# A minibinder against cobalamin biosynthesis protein CbiX

Target, CbiX from Eubacteriales: MKAILIIAHGSKVKETDLIMESYMNALKQRHPEVKFEKCYLQLMAPLLLDAVEKLYNEGVREIKAFPFFLFNGNHIKEDIPAELDSLKERFTDLKIEFLENIGFDEKLVDVICERVGL

Starting binder: SIREQLEKIARLAEEDSPEALLEMIIMLFAINEGEVSPEEMPIFEDLMDIANERFFNLLGKNQ

Backbone model:
Amino acid sequence: MKAILIIAHGSKVKETDLIMESYMNALKQRHPEVKFEKCYLQLMAPLLLDAVEKLYNEGVREIKAFPFFLFNGNHIKEDIPAELDSLKERFTDLKIEFLENIGFDEKLVDVICERVGL
Amino acid sequence: SIREQLEKIARLAEEDSPEALLEMIIMLFAINEGEVSPEEMPIFEDLMDIANERFFNLLGKNQ
């Protein structure tokens, strides 16, 4: 069984999870045959470890992990890979592919311009 | 200099506004990470984290 895991930073702003749920629902509507799961690095549930454990217990053995970030900071370069490696050691039959982050995209520039009144 | 750029971005981070976020994003993308000193790297990473979090929240406010 395969799943796509969407990784967000997490925040103290409670509305962050409502936003994440809106994205999760839109993804599931467009691709109802795909198993999507959310997680956060910090401050919000589910944390990365908990989300992967849940997927594994549901029978998932292949995960594509997508970091929902603009910038490749230490989380993307070190923290997430280290946690994923720990999970692969714990669940030896689990395959995890760490995908490229969002990065730069003209569609995202358009969103920002709209919000600042340009 | 990189330090001056990081200090300007840090001042922008004091404002939680879409306009400040746009300027932060532009300046962060313009920084060549290879030119960031080990002393400066933690500050650069913290500012990237702030921008990542705020951008995600900005995307949701278009509801």

All structures and binding effects described here are computed, not measured.

## Binder helices 2 and 3

The first candidate models aspartate in place of the binder's Pro18 and lysine in place of Met48, and appears to leave binding unaffected. Position 18, on helix 2, only grazes target Arg115 and Val116 either way. On helix 3, lysine keeps methionine's contacts with target Phe71 and Asn72 and hydrogen-bonds to the Asn72 backbone, but repulsion from target Lys77 may offset the gain. The starting binder remains the current lead.

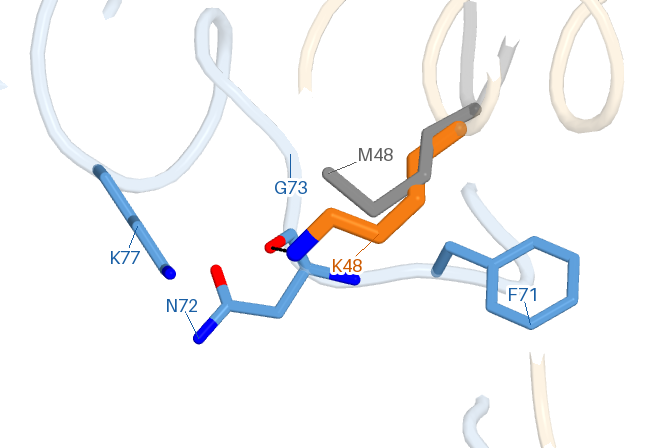
Lysine in place of binder Met48 near target Phe71, Asn72 and Lys77, with the old side chain gray, the new one orange and target residues blue. Dashes in these pictures mark polar contacts in a single prediction; only those that persist from model to model count as bonds in the text.

If we introduce serine in place of Pro18 and leucine in place of Phe55, the prediction is looser binding. The binder's Phe55, on helix 3, lies against target Leu70, Leu108 and Ile112. Leucine may be too small for this hydrophobic patch, though the mutant yields no reliable model to show it.

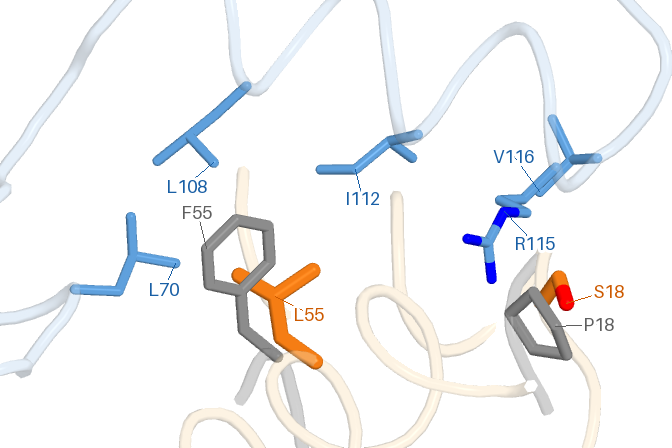
Leucine in place of binder Phe55 and serine in place of Pro18, with target Leu70, Leu108, Ile112 and Arg115.

With isoleucine in place of Leu58 and methionine in place of Gln63, the binder is predicted to match the current lead. Isoleucine loses touch with target Ile112 but keeps the backbone hydrogen bond to target Arg115, which needs no particular side chain. The binder's terminal residue gives up only a faint contact.

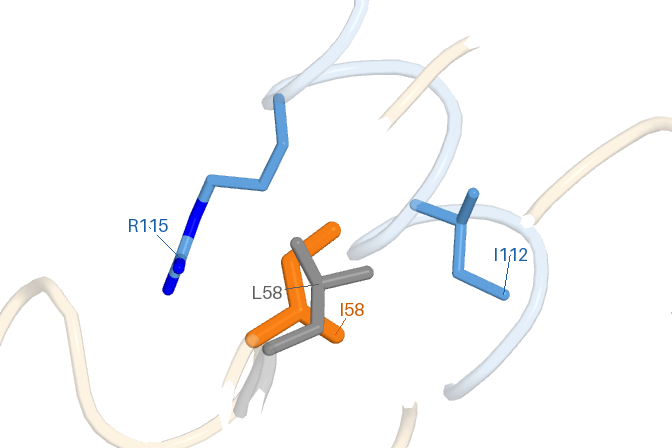
Isoleucine in place of binder Leu58, with target Ile112 and Arg115.

The mutant with methionine in place of Pro18 and phenylalanine in place of Ala51 should bind about as avidly as the current lead. Methionine makes no lasting contact. The new ring on helix 3 reaches target Leu70 as well as Phe71, but losses elsewhere, including binder Phe55's contact with target Ile112, may cancel the benefit.

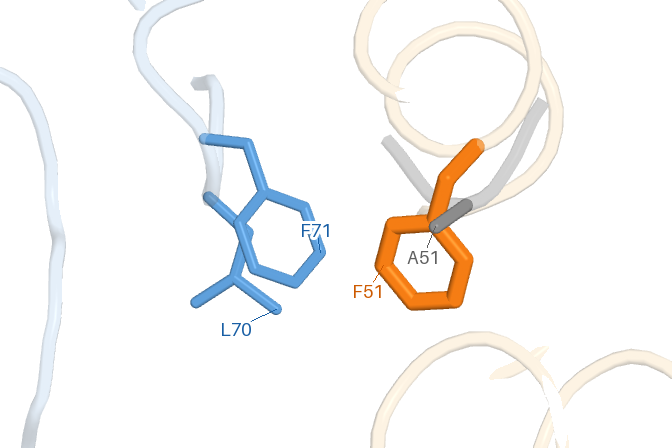
Phenylalanine in place of binder Ala51, with target Leu70 and Phe71.

Given aspartate in place of Leu22 and isoleucine in place of Phe55, the binder underperforms the current lead in prediction. Its placement is uncertain, but either mutation could hurt: one puts a charge where leucine meets target Ile112, and the other again removes the aromatic ring.

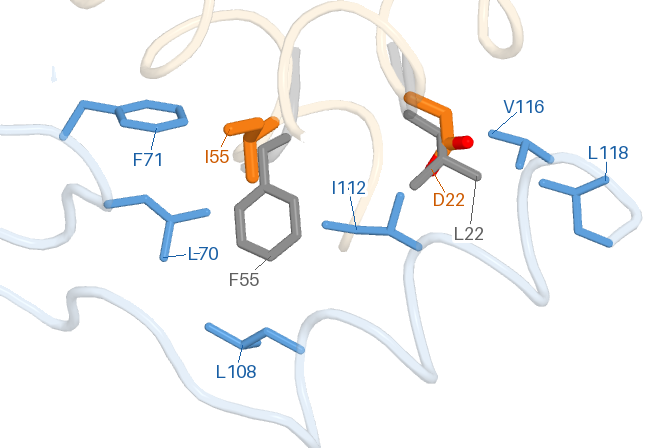
Isoleucine in place of binder Phe55 and aspartate in place of Leu22, with target Leu70, Leu108 and Ile112.

## Toward target Thr16 and His9

Modeled next are isoleucine in place of Phe56 and glutamine in place of Asn57, which appear to enhance binding greatly. On helix 3, isoleucine meets the same target residues as phenylalanine: Thr16, Ile19, Met20 and Phe68. Glutamine trades a hydrogen bond to target Thr16 for contact with Val13. Farther off, binder Glu45 gains a hydrogen bond to the target's Asn74 backbone. The helix may seat better, though neither mutation can be credited alone. Both enter the current lead.

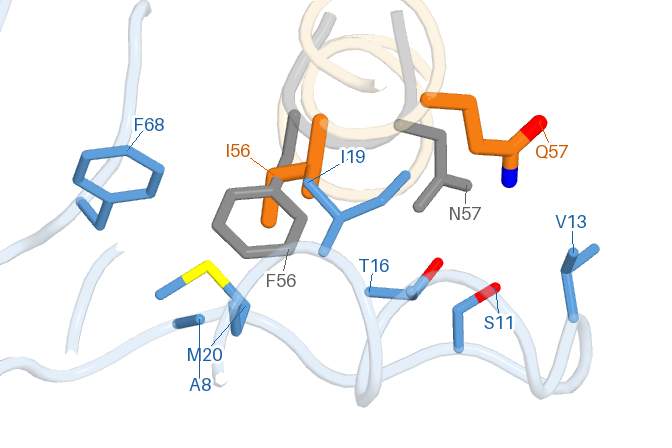
Isoleucine in place of binder Phe56 and glutamine in place of Asn57, with target Val13, Thr16, Ile19, Met20 and Phe68.

Introducing leucine in place of Ile25 and isoleucine in place of Glu45 gives looser predicted binding. Leucine, on helix 2, retains the contacts with target Leu70 and Phe71. Isoleucine, however, loses Glu45's bond to target Asn74, and binder Asp49 loses its hydrogen bonds to target His9 and His75. The disrupted polar network is the likelier cause.

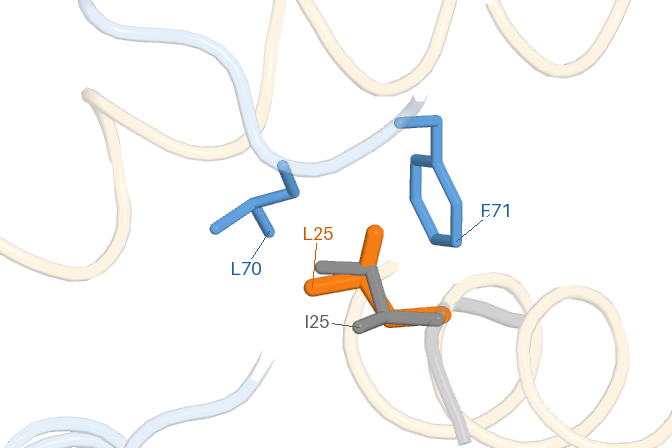
Leucine in place of binder Ile25, with target Leu70 and Phe71.

With histidine in place of Asp49 and tyrosine in place of Gln57, the binder appears to fall far below the current lead. No dependable pose emerges. Histidine may be a poor substitute for a carboxylate bonded to target histidines, and tyrosine may crowd target Val13.

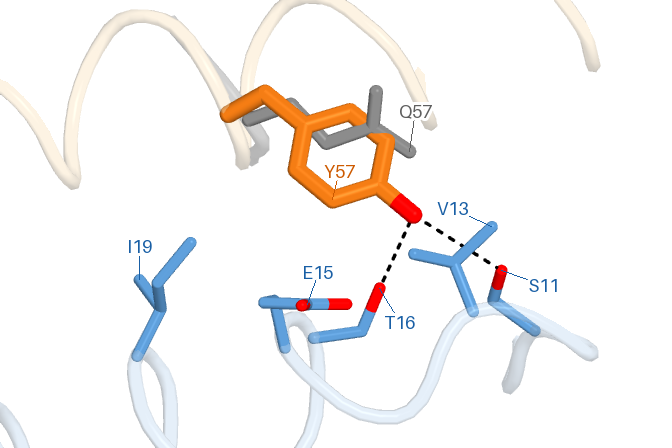
Tyrosine in place of binder Gln57, with target Val13, Glu15 and Thr16.

## Around target Phe71

The candidate with methionine in place of Leu28 and tyrosine in place of Ala51 should bind far less avidly than the current lead. Both original residues touch target Phe71, from helices 2 and 3 respectively. Since phenylalanine was tolerated at 51, bulk alone is a doubtful explanation. The added hydroxyl or the loss of leucine could matter, but the model is too uncertain to say.

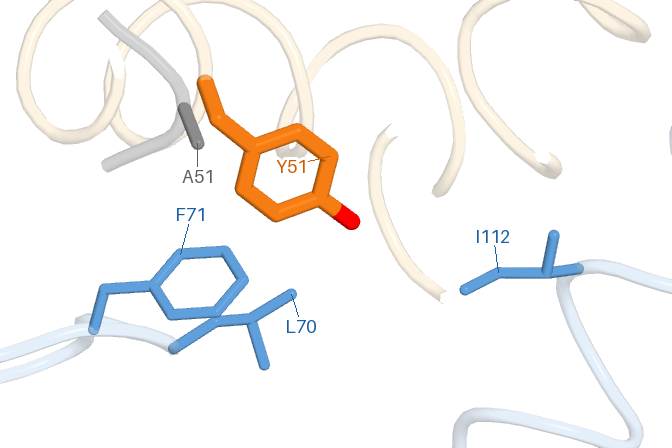
Tyrosine in place of binder Ala51, with target Leu70, Phe71 and Ile112.

Assessed with threonine in place of Leu28 and glutamine in place of Asn52, the binder is predicted to underperform the current lead badly. The binder's Asn52 rests against target Phe69 and Phe71 and hydrogen-bonds to the backbone of target Leu70 and Phe71. A longer amide could miss that geometry, while threonine offers the ring less hydrophobic cover. Both ideas are inferences, as no convincing complex forms.

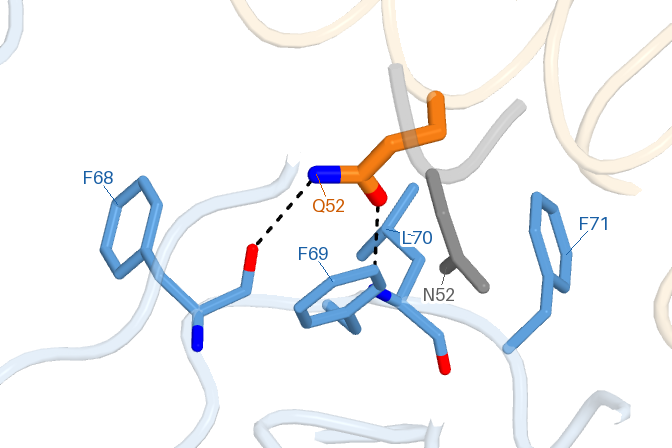
Glutamine in place of binder Asn52, with target Phe69, Leu70 and Phe71.

Modeling arginine in place of Met48 and glutamine in place of Lys61 appears to impair binding. Arginine keeps contact with target Phe71 but loses Gly73, and binder Glu45 loses its bond to target Asn74. Position 61, in the terminal loop, skims target Arg115 either way, although binder Gly60 loses its backbone bond there. Lysine was tolerated at 48, so positive charge alone seems insufficient as a cause.

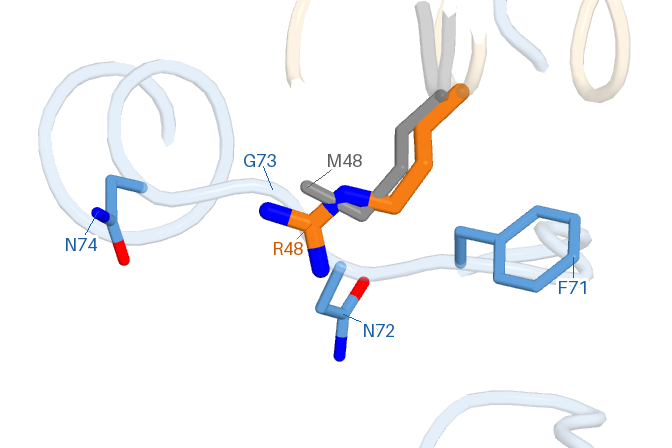
Arginine in place of binder Met48, with target Phe71, Gly73 and Asn74.

## The flanks at target Tyr23 and Lys77

If we introduce aspartate in place of Glu33 and glutamine in place of Leu59, we expect much looser binding. The shorter acid, in a binder loop, loses the salt bridge to target Lys77. At the end of helix 3, glutamine gives up leucine's contacts with target Tyr23 and Phe68. A new backbone bond to target Arg115 apparently does not compensate.

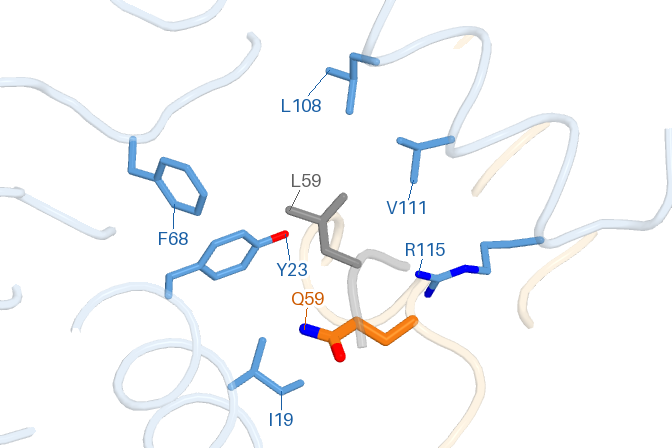
Glutamine in place of binder Leu59, with target Tyr23, Phe68 and Arg115.

With phenylalanine in place of Leu28 and isoleucine in place of Leu59, the binder appears to trail the current lead by a wide margin. Phenylalanine still meets target Phe71, and isoleucine keeps target Tyr23 and Phe68 while adding Val111. Hydrogen bonds from binder Asp49 to target His75 and from binder Gly60 to target Arg115 disappear, but the contacts hardly explain so large a drop.

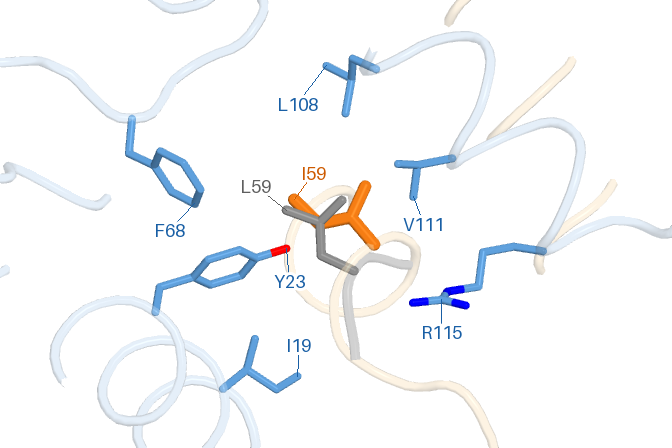
Isoleucine in place of binder Leu59, with target Tyr23, Phe68 and Val111.

The mutant with serine in place of Glu45 and threonine in place of Asp49 should bind much less avidly than the current lead. These small neutral residues only brush the target, and the hydrogen bonds to its Asn74, His9 and His75 are gone. This polar patch probably needs the reach and charge of the acids.

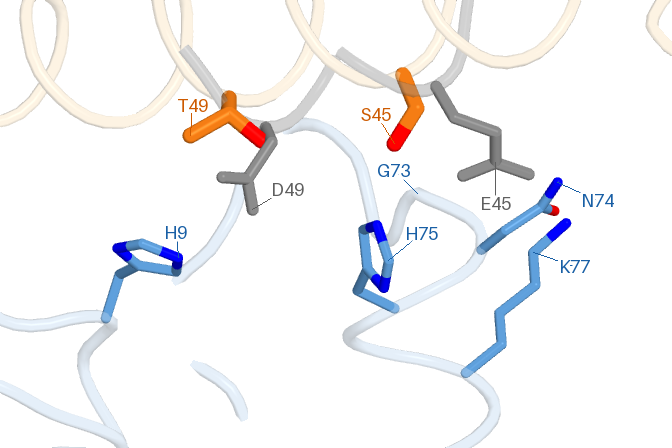
Serine in place of binder Glu45 and threonine in place of Asp49, with target His9, Asn74 and His75.

## Along binder helix 2

Assessed with valine in place of Pro18 and valine in place of Leu22, the binder outperforms the current lead in prediction. Position 18 stays peripheral, and Val22 keeps leucine's contacts with target Ile112 and Val116. Binder Phe55 gains target Phe69, and binder Leu58 forms a backbone bond to target Arg115, suggesting a small adjustment in fit. Both mutations are carried forward.

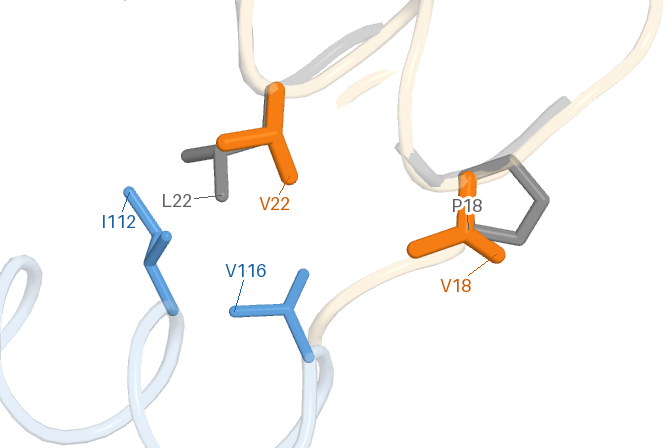
Valines in place of binder Leu22 and Pro18, with target Ile112 and Val116.

Modeled here are proline in place of Val22 and glutamine in place of Leu58, which appear to impair binding severely. Proline lacks the amide hydrogen that helices depend on and may distort helix 2, while glutamine could in principle keep the backbone bond to target Arg115. Without a trustworthy pose, the cause stays open.

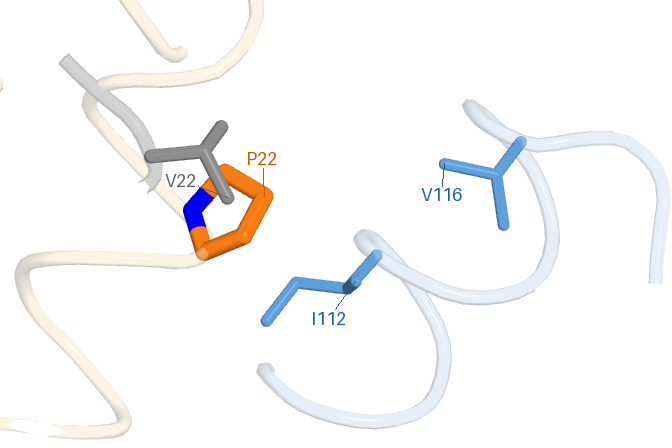
Proline in place of binder Val22, with target Ile112 and Val116.

Introducing lysine in place of Leu28 and methionine in place of Phe29 gives much looser predicted binding. Lysine still touches target Phe71 but brings a charge to that nonpolar surface. The binder's Phe29 spans target Leu70, Phe71, Gly103 and Phe104, whereas methionine reaches only Phe71. A broad ring seems to suit this site.

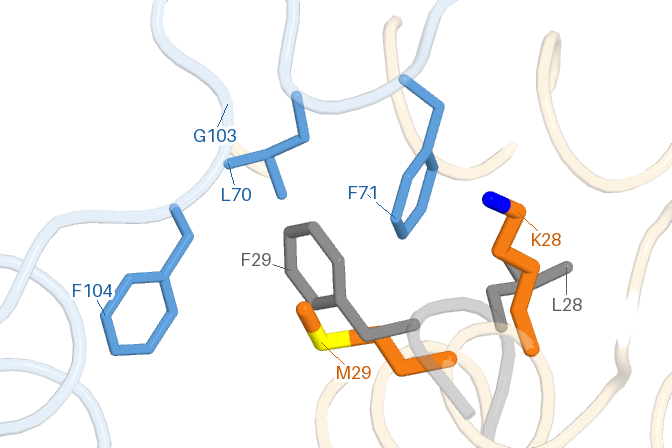
Methionine in place of binder Phe29 and lysine in place of Leu28, with target Leu70, Phe71, Gly103 and Phe104.

With glycine in place of Val22 and leucine in place of Ile26, the binder is predicted to outbind the current lead. Glycine largely withdraws from target Ile112 and Val116, but Leu26 engages target Val109 and Ile112, where isoleucine made no stable contact. Binder Ile25 also reaches target Ile112, and binder Glu45 forms a salt bridge with target Lys77. Room made at 22 may let the next helical turn settle closer. The pair joins the current lead.

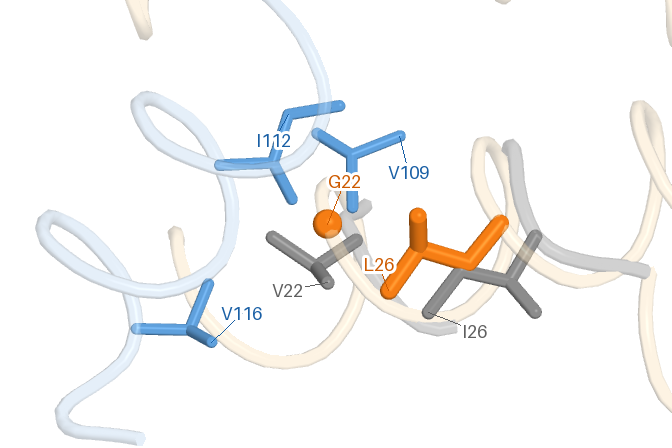
Glycine in place of binder Val22 and leucine in place of Ile26, with target Val109, Ile112 and Val116.

The candidate with asparagine in place of Phe29 and glutamate in place of Asp49 should bind far less avidly than the current lead. Its pose is unresolved. Asparagine is small and polar for a hydrophobic site that now includes target Leu108, and glutamate may overshoot target His9 and His75.

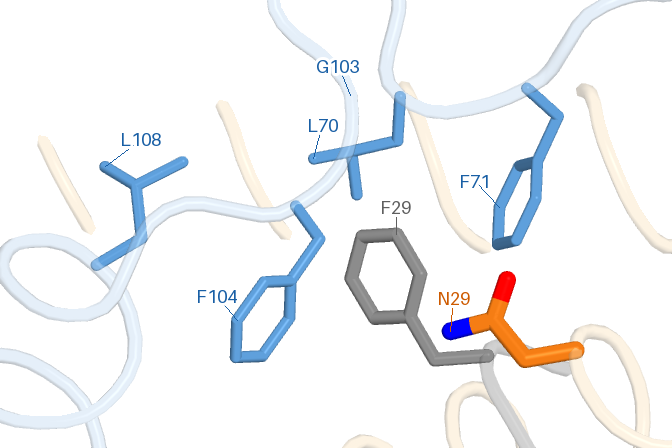
Asparagine in place of binder Phe29, with target Leu70, Phe71, Phe104 and Leu108.

## What the target wants

The best design carries Val18, Gly22, Leu26, Ile56 and Gln57. Its modeled interface is confident, and it is predicted to bind far better than the starting binder.

Final binder: SIREQLEKIARLAEEDSVEALGEMILMLFAINEGEVSPEEMPIFEDLMDIANERFIQLLGKNQ

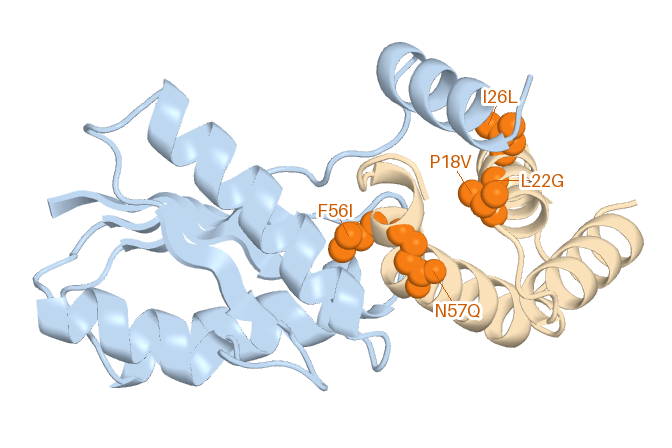
The final complex, with the target pale blue, the binder pale orange and side chains that differ from the start as orange spheres.

The predictions favor a hydrophobic center around target Leu70 and Phe71, supplied by binder Ile25, Leu28, Phe29 and Phe55, with Asn52 bonding to the target backbone. The binder extends this surface with Leu26 against target Val109 and Ile112, paired with a small residue at 22; Ile56 against target Ile19 and Met20, paired with Gln57; and Leu59 against target Tyr23 and Phe68. On the polar flank, they favor binder Asp49 for target His9 and His75, and Glu33 and Glu45 for target Lys77 and the Asn74 backbone.

Because mutations come in pairs, individual blame is tentative. Still, the predictions disfavor removing the rings at binder positions 29 and 55, replacing Leu28 or Leu59, lengthening Asn52, changing the length or charge of those acids, and putting aspartate or proline at 22. Binder positions 18 and 63 appear more permissive.